Minibinder variants against a JAB domain-containing protein

The target was a JAB domain-containing protein from Bacteroidota: MILKNRHNNLEIVFEESLLKEIETIAVQHYPNEFGGFLLGKYSEDFKSVVIESIILPYKYKASPVLFQRSTKDLEKLFIKEYQENSRYYIGEWHSHPNGSTMYSGTDLNAMIETAESDEVQIKNPLLLIISISKKKMQNFTFYYYSEKKLFAYE

The starting binder was: MSEEIKKAEEALKKLEELVKEDKEAMRVLNAFKELYEELSEKRKEKRAKSILKILKRFEEKGNLALFIQTMTSPVFEAYEDLEEQKKEEEKR

Backbone model:
Amino acid sequence: MILKNRHNNLEIVFEESLLKEIETIAVQHYPNEFGGFLLGKYSEDFKSVVIESIILPYKYKASPVLFQRSTKDLEKLFIKEYQENSRYYIGEWHSHPNGSTMYSGTDLNAMIETAESDEVQIKNPLLLIISISKKKMQNFTFYYYSEKKLFAYE
Amino acid sequence: MSEEIKKAEEALKKLEELVKEDKEAMRVLNAFKELYEELSEKRKEKRAKSILKILKRFEEKGNLALFIQTMTSPVFEAYEDLEEQKKEEEKR
């Protein structure tokens, strides 16, 4: 699948099997929110990013309206992923049980904190929000973060 | 040439030496360098600050995966800078 955004020149490329994997994991945590990280690789001309895999957090807090993940030991995990599979951090994902794929104010603030962190300054992370019911994914939306705003892919 | 640009050019040489054996890190670094060379002095000064921060972080941690992640933003910003520069030149 290939997604485009009116607000940037970066296309998102992924296999449908990635969404199926995310659906399977997220449904197992219903009715709580759940999520993790997105890993991938930029194309040679930097006009697209291929999302190849996900990583789950070691620790997290979750409820039907909240997902917070620990960043503990993530550096070691990202180093291992790069060494073994040549892929790196692209962004985050989480589920909205019985909700829409619209981001909340809390979701936006979390992305701001990630992008503006002095420890790890990744200025334009991606965010994937999926909407799930008890048994399946209903919808998904990718967002591009830039300058305190999230812009939806179509 | 401003002092920040001179420091950034020295930083790019240091980064290249530090990552020269990693193909992906070199690919990202070279993509930035090619765009940076075409930027006006004013735009080079803006991008130079990012490169100096990335060098400092890499010297502290030496994490190639993190280097690649943080280096992509300057590449995208340089693309945007070059597009703006070309539009200004066409308007003259």
């Amino acid at each position: 699948m290939i997604l485009k955004n009116r607000h940037n020149n970066l296309e998102i490329v992924f296999e449908e099997s990635l969404l199926k994997e995310i659906e399977t994991i997220a449904v197992q945590h219903y009715p709580n929110e759940f999520g993790g990280f997105l890993l991938g690789k930029y194309s040679e001309d930097f006009k697209s990013v291929v999302i190849e895999s996900i990583i789950l957090p070691y620790k997290y807090k979750a409820s039907p309206v909240l997902f917070q993940r620990s960043t503990k030991d993530l550096e070691k995990l990202f180093i291992k992923e790069y060494q073994e599979n040549s892929r790196y951090y692209i962004g985050e994902w989480h589920s909205h049980p019985n909700g829409s794929t619209m981001y909340s104010g809390t979701d936006l603030n979390a992305m701001i904190e990630t992008a503006e962190s002095d420890e790890v300054q990744i200025k334009n992370p991606l965010l994937l929000i999926i909407s799930i019911s008890k048994k399946k994914m209903q919808n998904f939306t990718f967002y591009y973060y830039s300058e305190k705003k999230l812009f939806a892919y179509e | 040439m401003s002092e920040e640009i001179k420091k950034a050019e020295e930083a790019l040489k240091k980064l290249e030496e530090l990552v020269k054996e990693d193909k992906e890190a070199m690919r990202v670094l070279n993509a930035f360098k090619e765009l940076y060379e075409e930027l006006s002095e004013k735009r080079k000064e803006k991008r130079a600050k990012s490169i100096l921060k990335i060098l400092k972080r890499f010297e502290e941690k030496g994490n190639l995966a993190l280097f690649i992640q943080t280096m992509t933003s300057p590449v995208f910003e340089a693309y945007e800078d070059l597009e703006e520069q070309k539009k200004e030149e066409e308007k003259r």

Every structure and every effect on binding here was a computed estimate, not a measurement.

1. The first design put glutamate in place of Arg27, arginine in place of Gln69 and glutamine in place of Glu83. On the target, Arg27 had hydrogen-bonded to the backbone of Tyr42 and Ser43, Gln69 had touched Tyr89 and Ile122, and Glu83 had grazed Asn9. Predicted affinity turned out about the same, so the start remained the working design. Arg69 formed a salt bridge with target Glu75, perhaps offset by Glu27 losing the backbone bonds and facing the like charge of target Glu44.

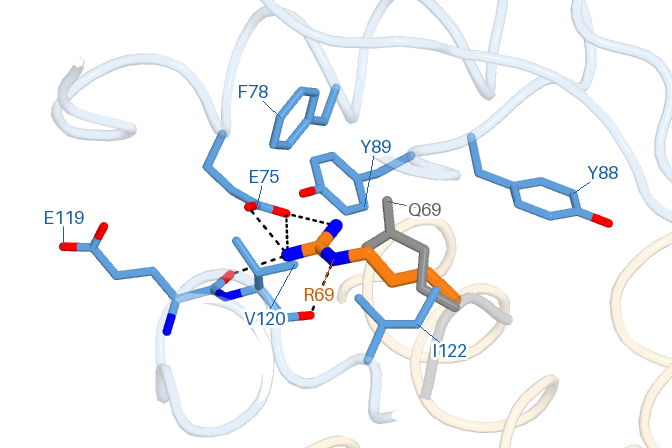
Arginine (orange) in place of Gln69 (gray), with target residues including Glu75 and Tyr89 in blue. In every panel, a dashed line is a polar contact in that particular model; the description keeps to bonds found in a majority of the models.

2. Next came glutamine in place of Ala31, which rested against target Phe46. Modelled in complex, this variant seemed no different as a binder. Glutamine met the same ring while binder Arg27 lost touch with it, suggesting an even trade.

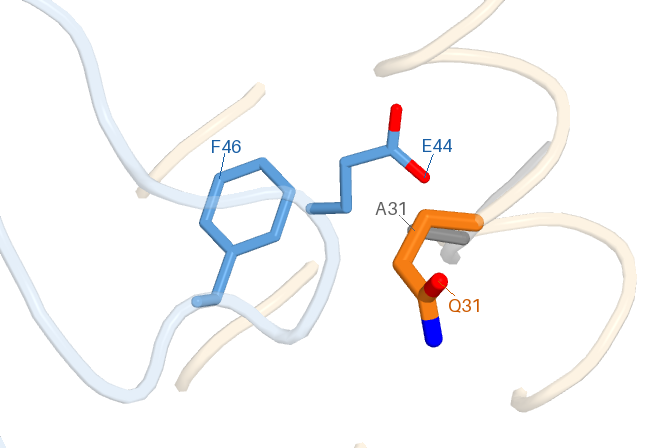
Glutamine in place of Ala31, with target Glu44 and Phe46.

3. This design had proline in place of Asp22, glutamate in place of Ile68 and valine in place of Phe76. On the target, Asp22 had hydrogen-bonded to Tyr82, Ile68 had touched Tyr82 and Tyr88, and Phe76 had touched Leu10, Tyr42 and Phe46. Here, predicted binding got far worse. The binder could not be placed reliably, leaving no contacts to explain the loss.

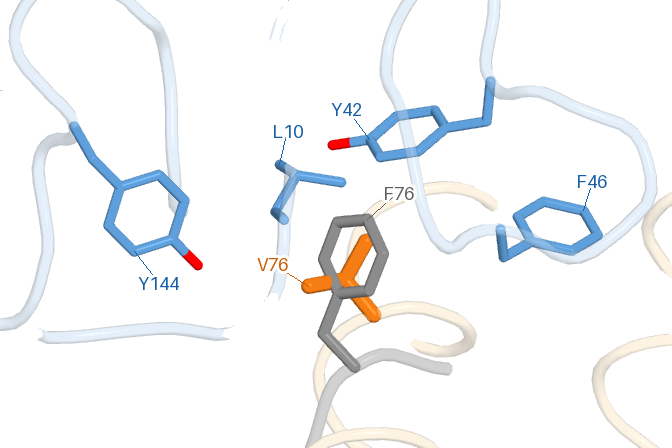
Valine in place of Phe76, with target Leu10, Tyr42 and Phe46.

4. Histidine in place of Arg57, which lay against target Val120 and Gln121, was expected to leave affinity intact. It hydrogen-bonded to the backbone of target Glu119, apparently exchanging one hold on that loop for another.

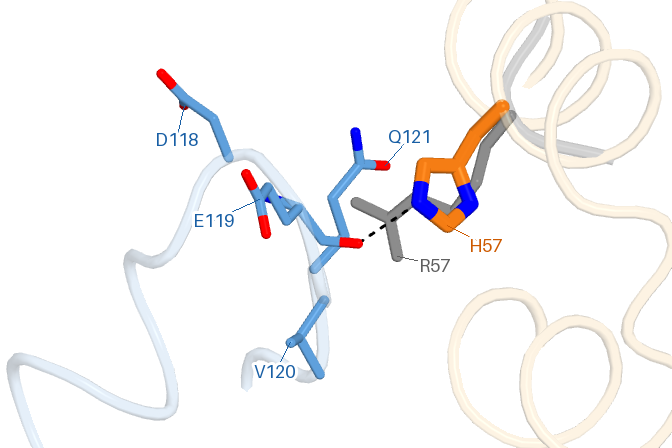
Histidine in place of Arg57, with target Asp118 through Gln121.

5. Lysine went in place of Leu66, another neighbour of target Val120. Computed affinity came out essentially unchanged. Lysine lay along target Glu119 and bonded to its backbone, which may have made up for the lost hydrophobic contact.

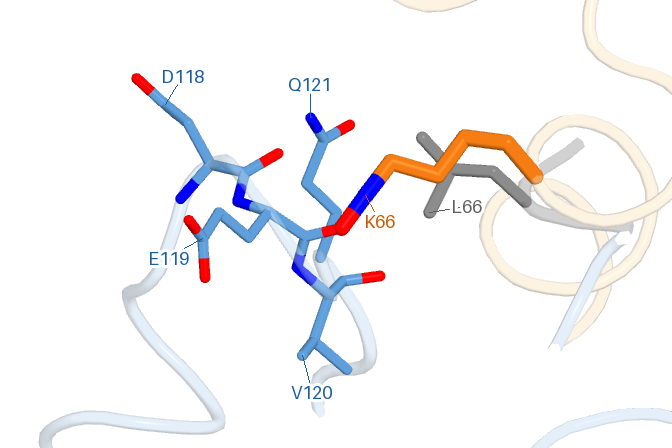
Lysine in place of Leu66, with target Glu119 and Val120.

6. Then came arginine in place of Phe76, in the binder's fourth helix, against target Leu10, Tyr42 and Phe46. The modelled variant appeared to bind more strongly and became the working design. Arginine kept the first two contacts and hydrogen-bonded to the backbone of Phe46, while binder Glu77 reached target Lys123. Its long stem probably stood in for the ring while its tip added a polar anchor.

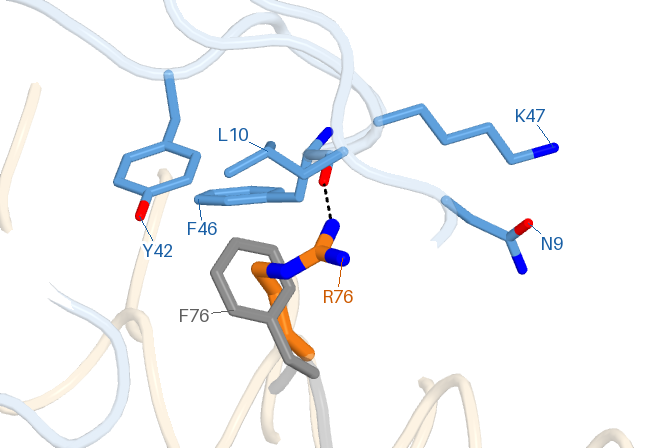
Arginine in place of Phe76, with target Leu10, Tyr42 and Phe46.

7. This design put isoleucine in place of Asp22, asparagine in place of Thr70 and lysine in place of Tyr79, whose target partners had been Tyr82, Gln121 and Asp45, respectively. With these, computed binding got much worse. Lys79 preserved a bond to the backbone of target Asp45, but Ile22 made no lasting contact, Asn70 only brushed the target, and binder Arg27 lost its original backbone bonds. Losing the hydrogen bond to target Tyr82 may have mattered, though no mutation was tested alone.

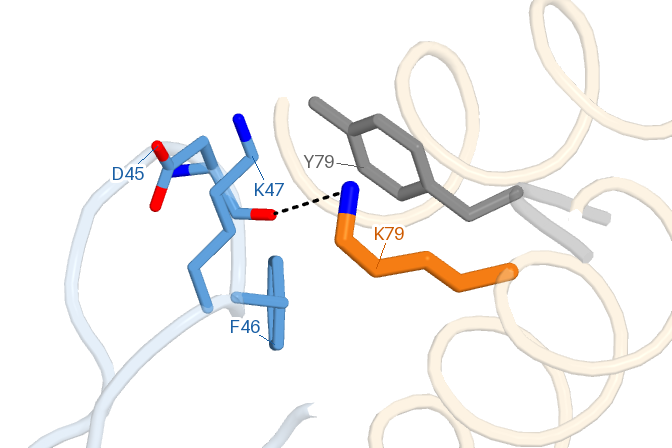
Lysine in place of Tyr79, with target Asp45, Phe46 and Lys47.

8. Next were serine in place of Arg57, phenylalanine in place of Ala65 and threonine in place of Arg76. On the target, Arg57 had contacted Asp118 and Gln121, Ala65 had touched Tyr82, and Arg76 had held Leu10, Tyr42 and Phe46. Together the mutations were expected to lower affinity sharply. Phe65 met target Phe78 and Ile79 instead, while Ser57 and Thr76 made little or no contact, plausibly because both were too short.

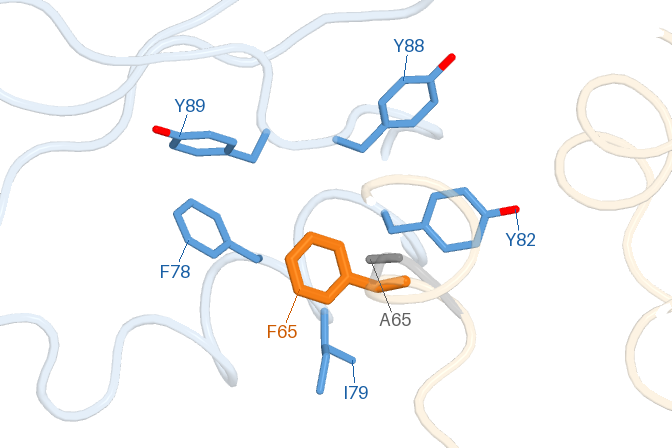
Phenylalanine in place of Ala65, with target Phe78, Ile79 and Tyr82.

9. Lysine went in place of Arg27, which bonded from the second helix to the backbone of target Tyr42 and Ser43. Predicted affinity turned out lower. Lysine merely leaned on target Glu44, and binder Glu24 lost its hold on target Tyr88. Charge alone apparently could not replace arginine's branched tip, which can donate several hydrogen bonds across a wider span.

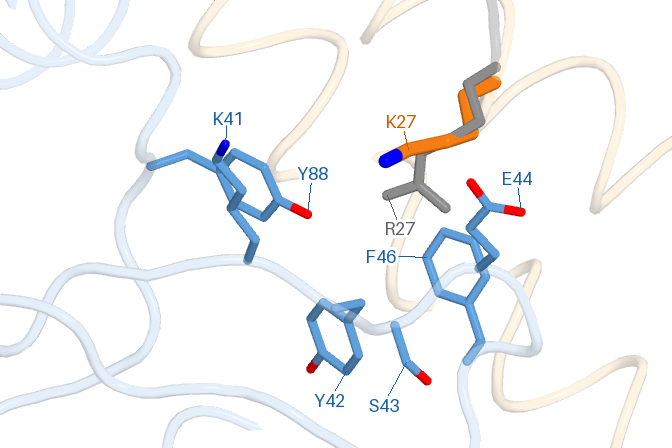
Lysine in place of Arg27, with target Tyr42, Ser43 and Glu44.

10. Lysine in place of Arg27 returned, with lysine in place of Arg57 and alanine in place of Ile68. The arginines had bonded to the target backbone, at Tyr42 and Ser43 and at Asp118 respectively, and Ile68 had touched target Tyr82 and Tyr88. In the model this looked like a stronger binder, and all three mutations entered the working design. Lys27 formed a salt bridge with target Glu44 and Lys57 with target Asp118, while Ala68 stayed against target Tyr82. Since Lys27 alone had hurt, the gain probably depended on one or both of its companions.

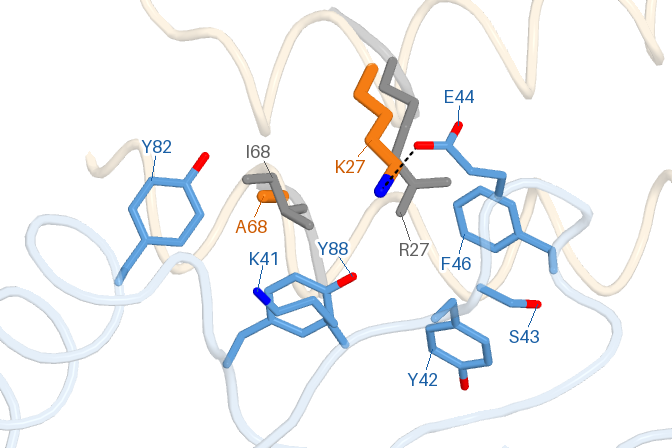
Lysine in place of Arg27 and alanine in place of Ile68, with target Glu44, Tyr82 and Tyr88.

11. Phenylalanine went in place of Thr72, which sat among target Tyr42, Phe46 and Tyr88. For this mutation, modelled binding got worse. The ring touched the same residues, so the contacts did not explain the drop, although crowding was one possibility.

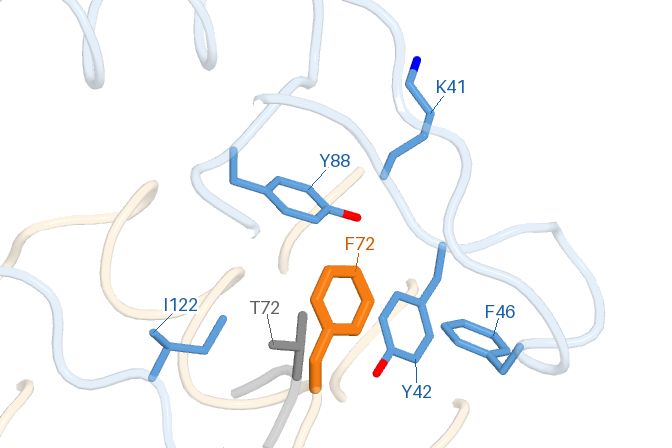
Phenylalanine in place of Thr72, with target Tyr42, Phe46 and Tyr88.

12. Alanine went in place of Arg76, which by now bonded to target Asn9 besides holding Leu10, Tyr42 and Phe46. This was expected to reduce affinity. Alanine made no stable contact, supporting the inference that this position needed reach.

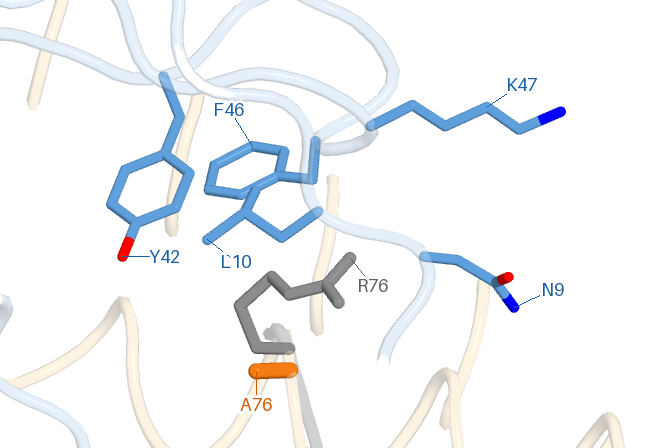
Alanine in place of Arg76, with target Asn9, Leu10, Tyr42 and Phe46.

13. This design combined lysine in place of Glu34, tyrosine in place of Arg47 and phenylalanine in place of Thr72. Only Thr72 had steadily touched the target, at its aromatic cluster. Computed affinity came out lower. Lys34 and Tyr47 stayed off the interface, Phe72 lacked the contact with target Tyr88, and binder Val28 lost target Phe46, again consistent with too much bulk at position 72.

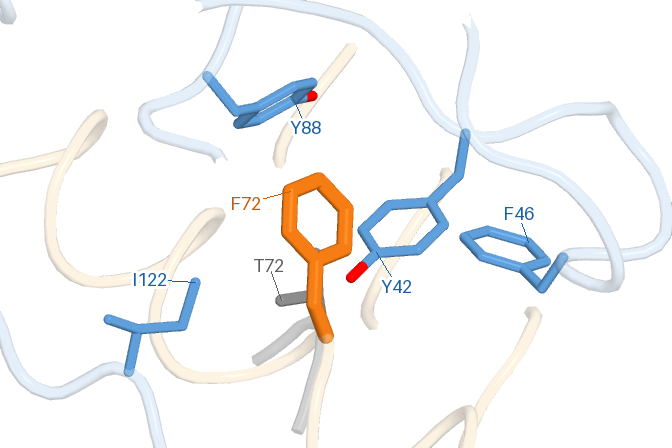
Phenylalanine in place of Thr72, with target Tyr42, Phe46, Tyr88 and Ile122.

14. Arginine went back in place of Lys27, the salt-bridge partner of target Glu44. As modelled, this variant seemed a stronger binder, and it became the working design. Arginine regained target Phe46 and the backbone bonds to Tyr42 and Ser43, which apparently outweighed the salt bridge.

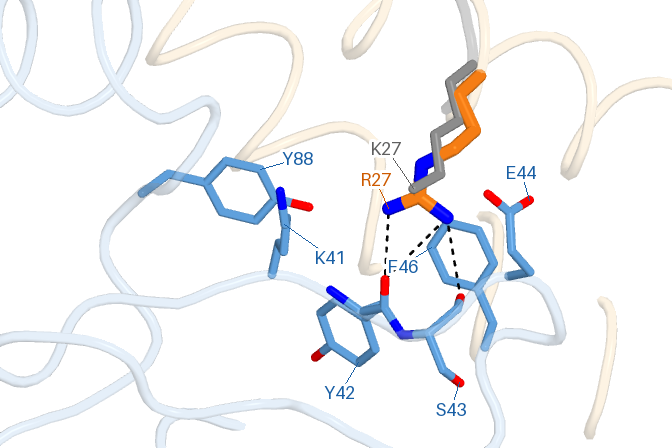
Arginine in place of Lys27, with target Tyr42, Ser43, Glu44 and Phe46.

15. Then came serine in place of Thr70, alanine in place of Thr72 and isoleucine in place of Tyr79. On the target, Thr70 had hydrogen-bonded to Gln121, Thr72 had touched Tyr42 and Tyr88, and Tyr79 had grazed Asp45. Predicted binding stayed about where it was, and the mutations were not kept. Ser70 still touched target Gln121, without the bond, Ala72 retained target Tyr42, and Ile79 remained peripheral. Small side chains seemed sufficient at positions 70 and 72.

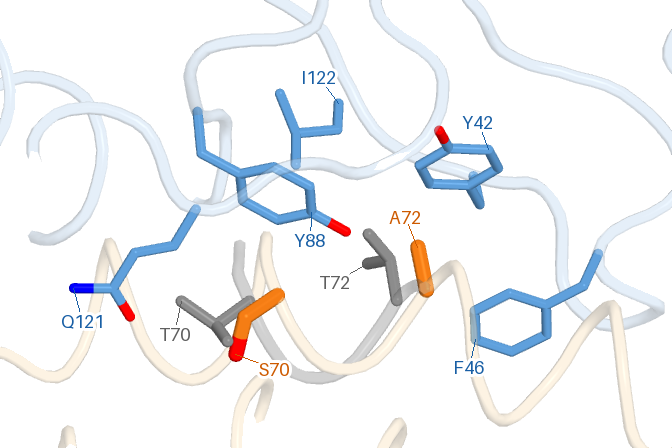
Alanine in place of Thr72 and serine in place of Thr70, with target Tyr42, Tyr88 and Gln121.

The best overall was design 14, predicted to bind far better than the start. It carried lysine in place of Arg57, alanine in place of Ile68 and arginine in place of Phe76: MSEEIKKAEEALKKLEELVKEDKEAMRVLNAFKELYEELSEKRKEKRAKSILKILKKFEEKGNLALFAQTMTSPVREAYEDLEEQKKEEEKR

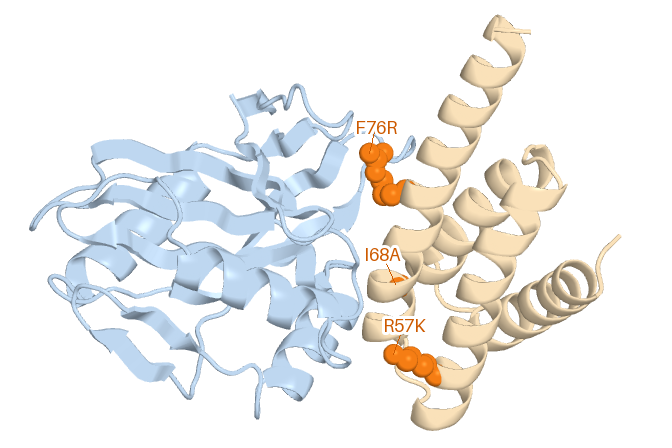
The final complex, with the target pale blue, the binder pale orange and side chains differing from the start as orange spheres.

So what did this target want? The predictions favored arginine at binder positions 27 and 76, where it could lie against the target's aromatic patch around Tyr42 and Phe46 and also bond to backbone. They favored Lys57, beside target Asp118, together with a small Ala68 against target Tyr82 and Tyr88, although those two mutations were never separated. Binder Asp22, Glu24 and Ala65 also held target Tyr82, while binder Gln69, Thr70, Ser73 and Glu77 gave polar partners to the target loop from Val120 to Lys123. The predictions argued against lysine at binder position 27, a short side chain at 76 and a bulky ring at 72. Less certainly, since it was only changed in combination, they also argued against giving up Asp22.